User: What surface does this nanobody cover on its target, the FKBP-type PPIase domain of trigger factor from Psychromonas ingrahamii?

Target: DDQVTLDFEGSIDGEVFEGGKAEGFDIVLGSGKMIPGFEAGIVGHAAGSEFTIDVNFPEDYHAEQLKGKAVQFAIKLTKVEEQILP

Starting nanobody: QVQLVESGGALVQPGGSLRLSCAASGFTDSFSDWRWYRQAPGKEREWVAGIEALDGSTSYEDSVKGRFTISRDDARNTVYLQMNSLKPEDTAVYYCAKVSLLSIDDEPDYWGQGTQVTVSS

Reply: It covers a hydrophobic patch that includes target Phe8, Phe17, Phe25, Phe38, Leu66 and Phe73, bordered by polar side chains and exposed backbone. All three CDR loops take part. Numbering is sequential along each chain and follows no antibody scheme. Every structure and effect here is computed, with no experimental confirmation.

User: The first step is in CDR1, where Thr28 makes a backbone hydrogen bond with target Glu23, and Ser30 touches target Gly19 and bonds to Lys21. Say we engineer in Thr28→Asn + Ser30→Trp. Gain, loss, or no real change?

Reply: No real change is predicted, so the starting design stays. Asn28 adds a hydrogen bond to target Glu23, and Trp30 spreads over target Lys21, Ala22 and Glu23. The bonds between the backbones persist and may matter more than extra side-chain contact.

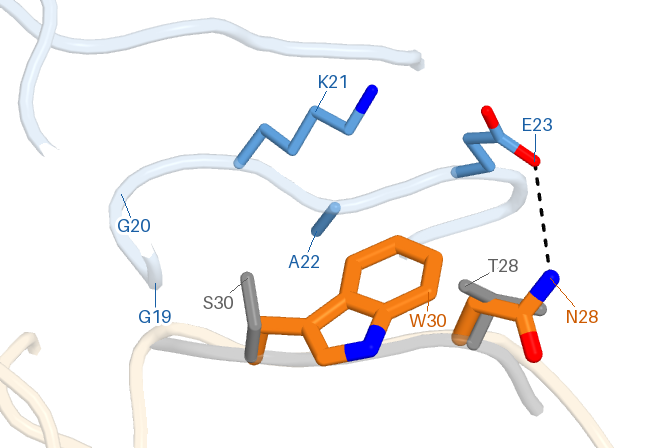
Thr28→Asn + Ser30→Trp beside target Gly19 through Glu23, with old side chains gray, new ones orange and target residues blue. Throughout, dashed lines are the polar contacts of just the one model drawn; the description keeps to bonds found in a majority of the models.

User: Binder Phe31 nestles among target Phe8, Phe17, Leu66 and Phe73, while Leu54 in CDR2 rests on target Phe17, Gln65 and Leu66. What is the net effect of Phe31→Asn + Leu54→His?

Reply: A net loss in predicted binding. The variant cannot be placed reliably on the target. Making both hydrophobic contacts polar is a plausible cause, though their shares cannot be separated.

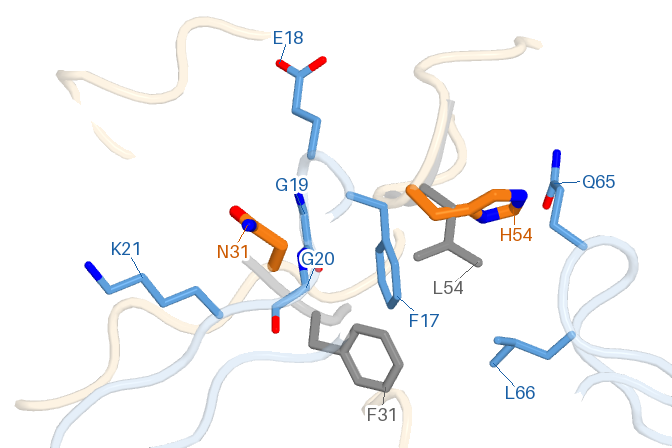
Phe31→Asn + Leu54→His laid onto the earlier pose, near target Phe17, Gln65 and Leu66.

User: Glu52 in CDR2 has no steady partner, and Asp106 in CDR3 lies against target His62. Is binding worse or better with Glu52→Thr + Asp106→Leu?

Reply: Neither; it is predicted to be about the same. Thr52 grazes target Gln65, and Leu106 keeps the contact with target His62, which apparently needs no negative charge.

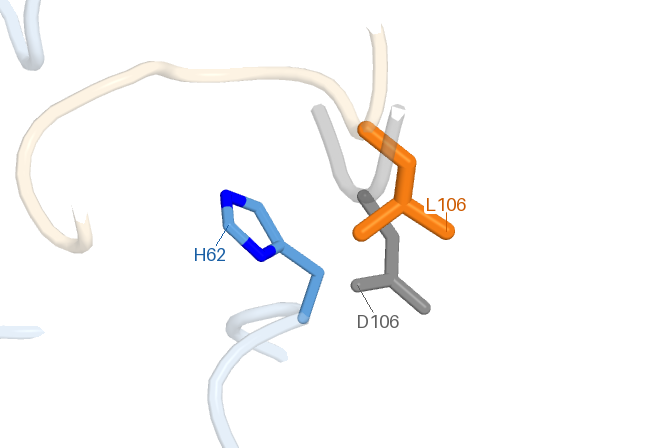
Asp106→Leu beside target His62.

User: Binder Ser30 bonds to target Lys21, and binder Phe31 sits in the aromatic patch. Is Ser30→Glu + Phe31→Lys expected to enhance or reduce affinity?

Reply: It is expected to do neither. Glu30 only brushes target Lys21, while Lys31 leaves the patch for a salt bridge with target Glu18. That charge pair may offset the lost packing.

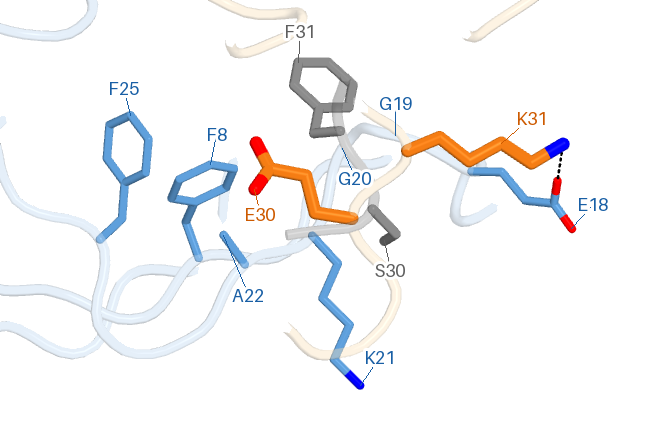
Ser30→Glu + Phe31→Lys near target Phe8, Glu18 and Lys21.

User: Ser57 in CDR2 makes no lasting contact. Leu102 in CDR3 reaches target Phe8, Phe25, Phe38 and Phe73. If we introduce Ser57→Asn + Leu102→Lys, should the binder improve?

Reply: No, expect a decline. No dependable arrangement of the complex emerges. The likelier cause is Lys102, since burying a charge among phenylalanines is costly, but the pair does not isolate it.

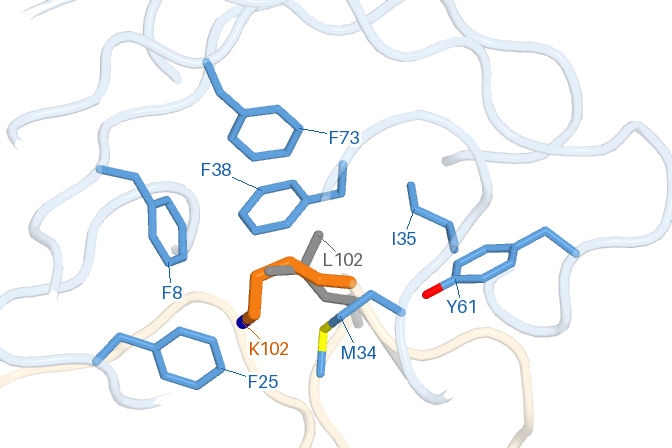
Leu102→Lys among target Phe8, Phe25, Phe38 and Phe73.

User: Binder Leu54 rests on target Phe17, Gln65 and Leu66, and Ser100 in CDR3 skims target Phe25 and His62. Would Leu54→Tyr + Ser100→Ala be a gain or a loss?

Reply: A predicted loss. The binder's placement becomes uncertain, so contacts cannot explain it, though tyrosine may be too bulky for leucine's spot.

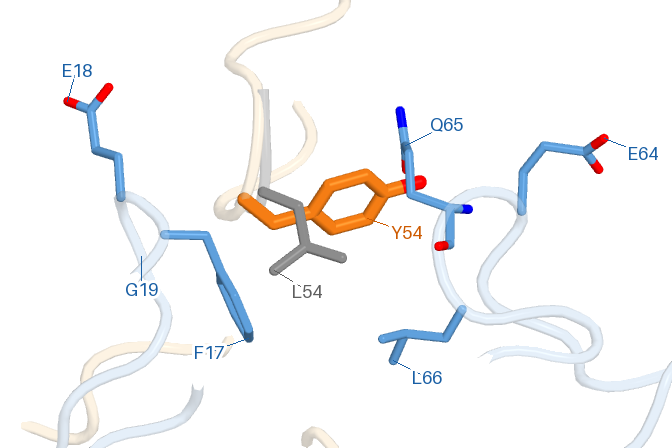
Leu54→Tyr laid onto the earlier pose, near target Phe17, Gln65 and Leu66.

User: Say we make Phe31→His alone, changing the ring that meets target Phe8, Phe17 and Phe73. Gain, loss, or no real change?

Reply: Loss, as modelled, so the starting design remains the best design so far. The pose is unreliable. Histidine probably weakens hydrophobic packing without offering the salt bridge that lysine finds.

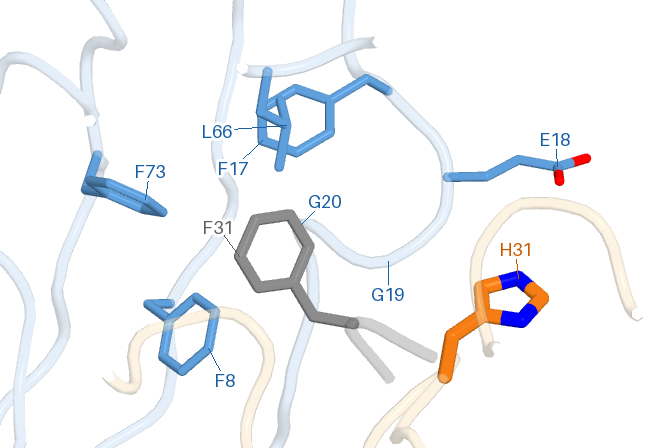
Phe31→His among target Phe8, Phe17, Leu66 and Phe73.

User: Binder Ser30 contacts target Gly19 and Lys21, and the backbone of Ser103 in CDR3 bonds to target Tyr61 and His62. What is the net effect of Ser30→Gln + Ser103→Arg?

Reply: A large net gain in predicted binding, making this the best design so far. Gln30 adds packing against target Lys21, and Arg103 lies along target Lys33 and Met34. Binder Phe31 also reaches target Phe57, although bonds to target His62 drop away. The longer side chains may bury enough surface to outweigh placing arginine near a lysine, but neither mutation can take sole credit.

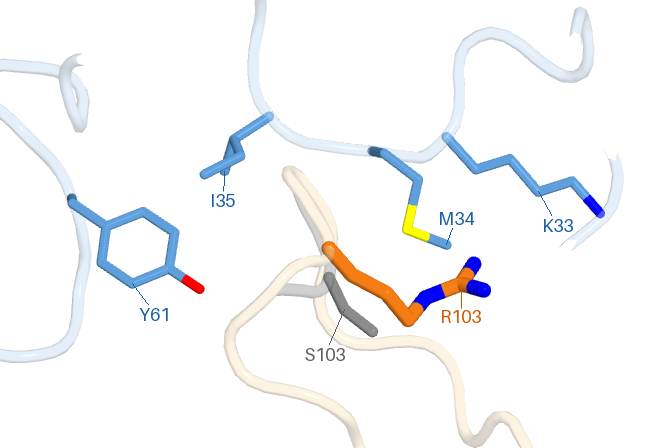
Ser103→Arg beside target Lys33, Met34 and Tyr61.

User: In that design, Leu54 touches target Phe17, Gly19, Gln65 and Leu66. Leu101 in CDR3 meets target Leu66 and bonds through its backbone to target Tyr61. Is binding worse or better with Leu54→Met + Leu101→Phe?

Reply: Far worse, by prediction, with no trustworthy pose. Both replacements are hydrophobic, which suggests that shape matters at one or both sites.

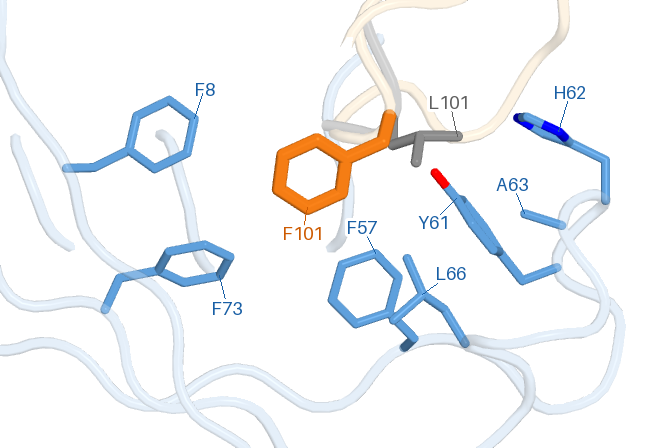
Leu101→Phe near target Phe57, Tyr61 and Leu66.

User: Asp29 in CDR1 touches target Ala22. Ile104 in CDR3 touches target Lys33 and Pro58, pairing backbones with the former. Is Asp29→Phe + Ile104→Met expected to enhance or reduce affinity?

Reply: It is expected to reduce it sharply. Phe29 hardly reaches target Lys21, while Met104 keeps the backbone bond and shifts toward target Ile35, Pro36 and Tyr61. Losing the original packing may hurt, but the contacts do not explain so large a drop.

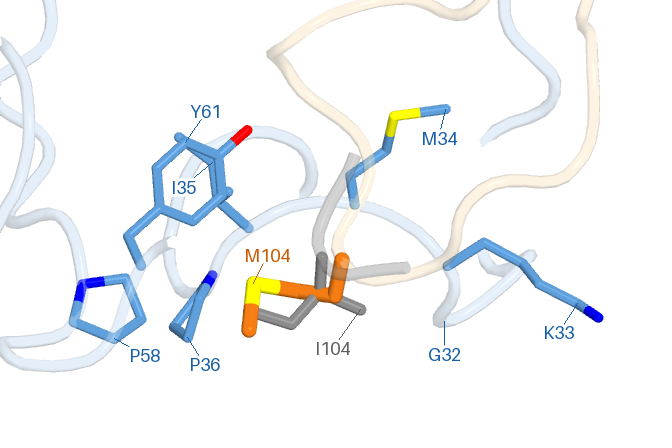
Ile104→Met near target Lys33, Ile35, Pro36, Pro58 and Tyr61.

User: Tyr110 in CDR3 leans on target Phe25 and bonds to the backbone of target Asp26. With Tyr110→Arg, should we expect improvement?

Reply: Yes, improvement is expected, and the mutation is carried forward. Arg110 forms a salt bridge with target Asp26, and the binder gains hydrogen bonds elsewhere to target Glu23, Tyr61 and His62. Pairing with the acid seems to be worth more than tyrosine's contacts.

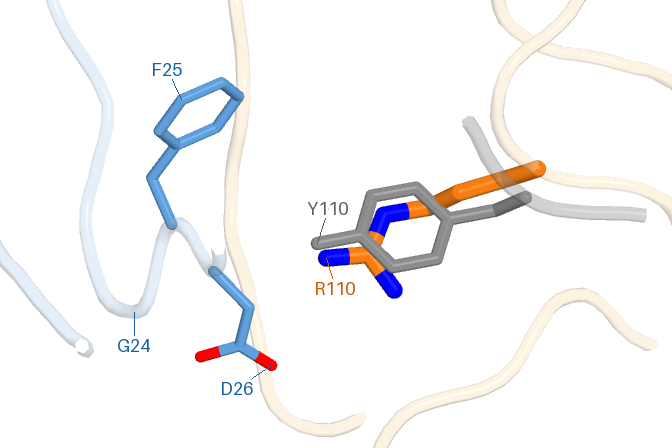
Tyr110→Arg beside target Gly24, Phe25 and Asp26.

User: Binder Ser100 now sits against target Phe25. Would Ser100→Ile be a gain or a loss?

Reply: A computed loss. Ile100 still meets target Phe25, but binder Asp29 loses that contact, and the newly gained bonds to target Glu23 and Tyr61 disappear. A side chain branched so near the backbone may nudge the loops out of place.

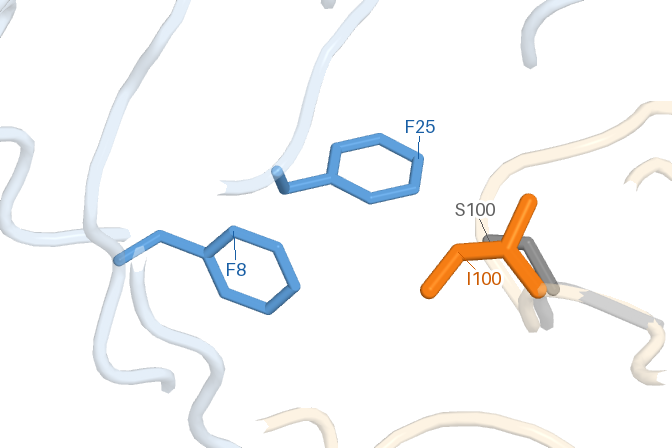
Ser100→Ile beside target Phe8 and Phe25.

User: Asp55 in CDR2 hydrogen-bonds to target Gln65, and binder Ser100 touches target Phe25. Say we engineer in Asp55→Gly + Ser100→Asn. Gain, loss, or no real change?

Reply: A predicted gain, and this becomes the best design so far. Gly55 makes little contact, but the backbone of binder Leu54 now bonds to target Gln65. Asn100 stays on target Phe25, while binder Leu102 trades that residue for target Met34. Glycine's flexibility may let CDR2 settle, though either mutation could be responsible.

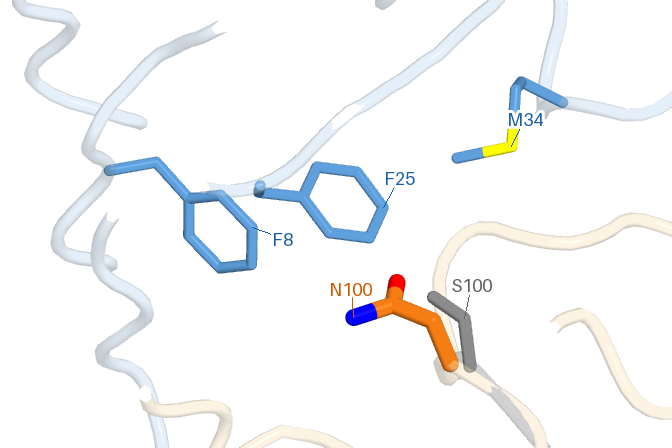
Ser100→Asn near target Phe8, Phe25 and Met34.

User: Binder Gln30 touches and bonds to target Gly19 and Lys21, and binder Leu54 covers target Phe17, Gly19, Gln65 and Leu66. What is the net effect of Gln30→Phe + Leu54→Thr?

Reply: A large net loss in modelled binding. Phe30 keeps its backbone bond with target Lys21 but loses the packing there and the bond to target Gly19. Thr54 merely brushes target Glu18 and Gln65, probably being too short to fill leucine's place. Both may contribute.

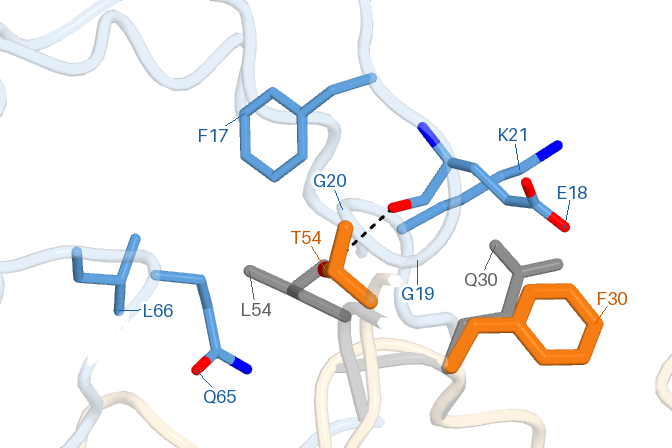
Gln30→Phe + Leu54→Thr near target Phe17, Gly19, Lys21 and Gln65.

User: Binder Thr28 bonds to the backbone of target Glu23 through both its backbone and its side chain. Is binding worse or better with Thr28→Arg?

Reply: Neither; the prediction is essentially unchanged, so threonine stays. Arg28 keeps only the bond between backbones, suggesting that the hydroxyl is dispensable.

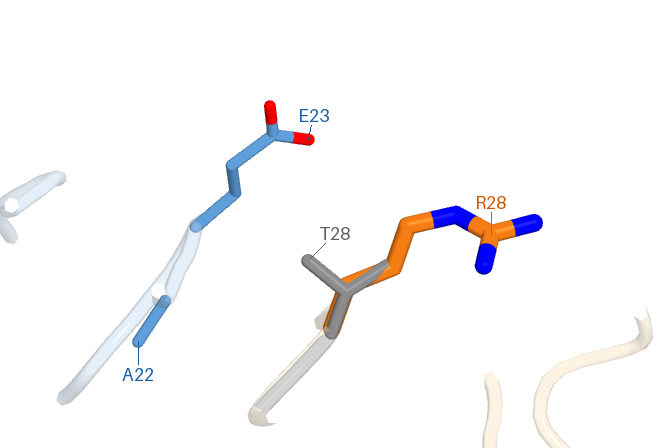
Thr28→Arg beside target Ala22 and Glu23.

User: Binder Leu54 sits on target Phe17, Gly19, Gln65 and Leu66, with its neighbour Gly55 just grazing target Gln65. Is Leu54→Phe + Gly55→Asp expected to enhance or reduce affinity?

Reply: It is expected to reduce it greatly. Phe54 loses target Gly19 and Leu66 and the bond to target Gln65, and the restored Asp55 finds no steady partner. The ring may fit poorly, and giving up glycine may add to the cost.

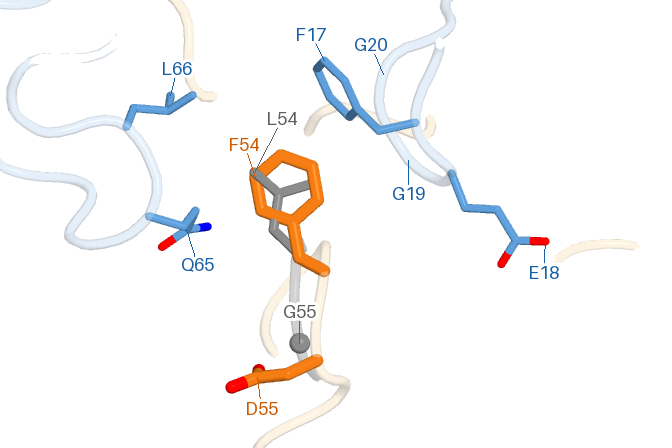
Leu54→Phe + Gly55→Asp near target Phe17, Gly19, Gln65 and Leu66.

User: Binder Phe31 is surrounded by target Phe8, Phe17, Leu66 and Phe73, and binder Ile104 lies along target Lys33, Met34 and Ile35. If we introduce Phe31→Tyr + Ile104→Trp, should the binder improve?

Reply: No, expect a steep decline. The complex has no convincing pose. A hydroxyl in the hydrophobic patch or tryptophan's bulk could be the cause.

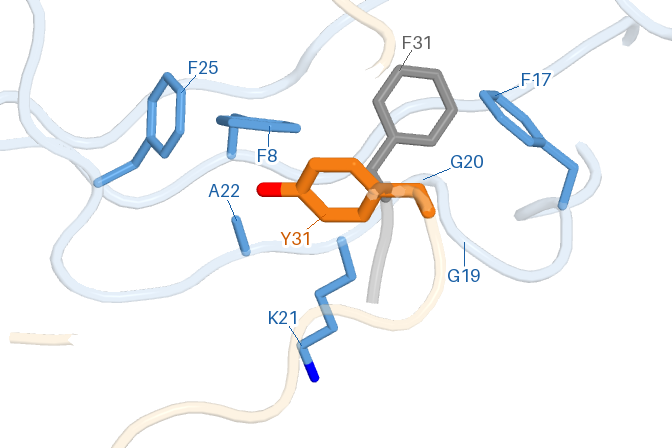
Phe31→Tyr near target Phe8, Phe17 and Phe25.

User: Which design is best overall?

Reply: The one carrying Ser30→Gln + Asp55→Gly + Ser100→Asn + Ser103→Arg + Tyr110→Arg. It is predicted to bind far better than the start, with moderate confidence in its interface.

Final nanobody: QVQLVESGGALVQPGGSLRLSCAASGFTDQFSDWRWYRQAPGKEREWVAGIEALGGSTSYEDSVKGRFTISRDDARNTVYLQMNSLKPEDTAVYYCAKVNLLRIDDEPDRWGQGTQVTVSS

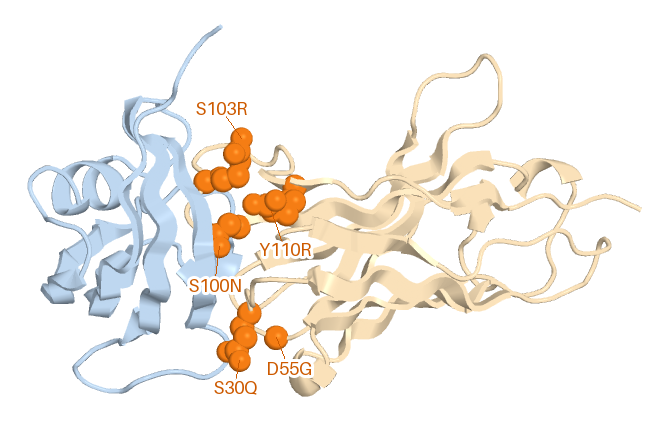
The whole final complex, with the target pale blue, the binder pale orange and side chains that differ from the start as orange spheres.

User: What does this target want from a binder?

Reply: The predictions favor a closely fitted hydrophobic center of binder Phe31, Leu54, Leu101, Leu102 and Ile104, held by backbone bonds to target Gly19, Lys21, Glu23, Lys33 and Ile35. Every variant replacing Leu54 declines, although each also carries another mutation.

Around that center, they favor arginine at binder position 110, opposite target Asp26. Binder Gln30 with Arg103, both long and polar, and flexible Gly55 with small, polar Asn100 are supported as pairs. Binder positions 28, 52 and 106 tolerate the replacements tried.

They disfavor histidine at binder position 31 and isoleucine at 100. Paired mutations also argue against phenylalanine at 29 and against bulkier, reshaped or polar side chains in the center. The exception is Lys31 alongside Glu30, which finds a salt bridge yet brings no predicted gain.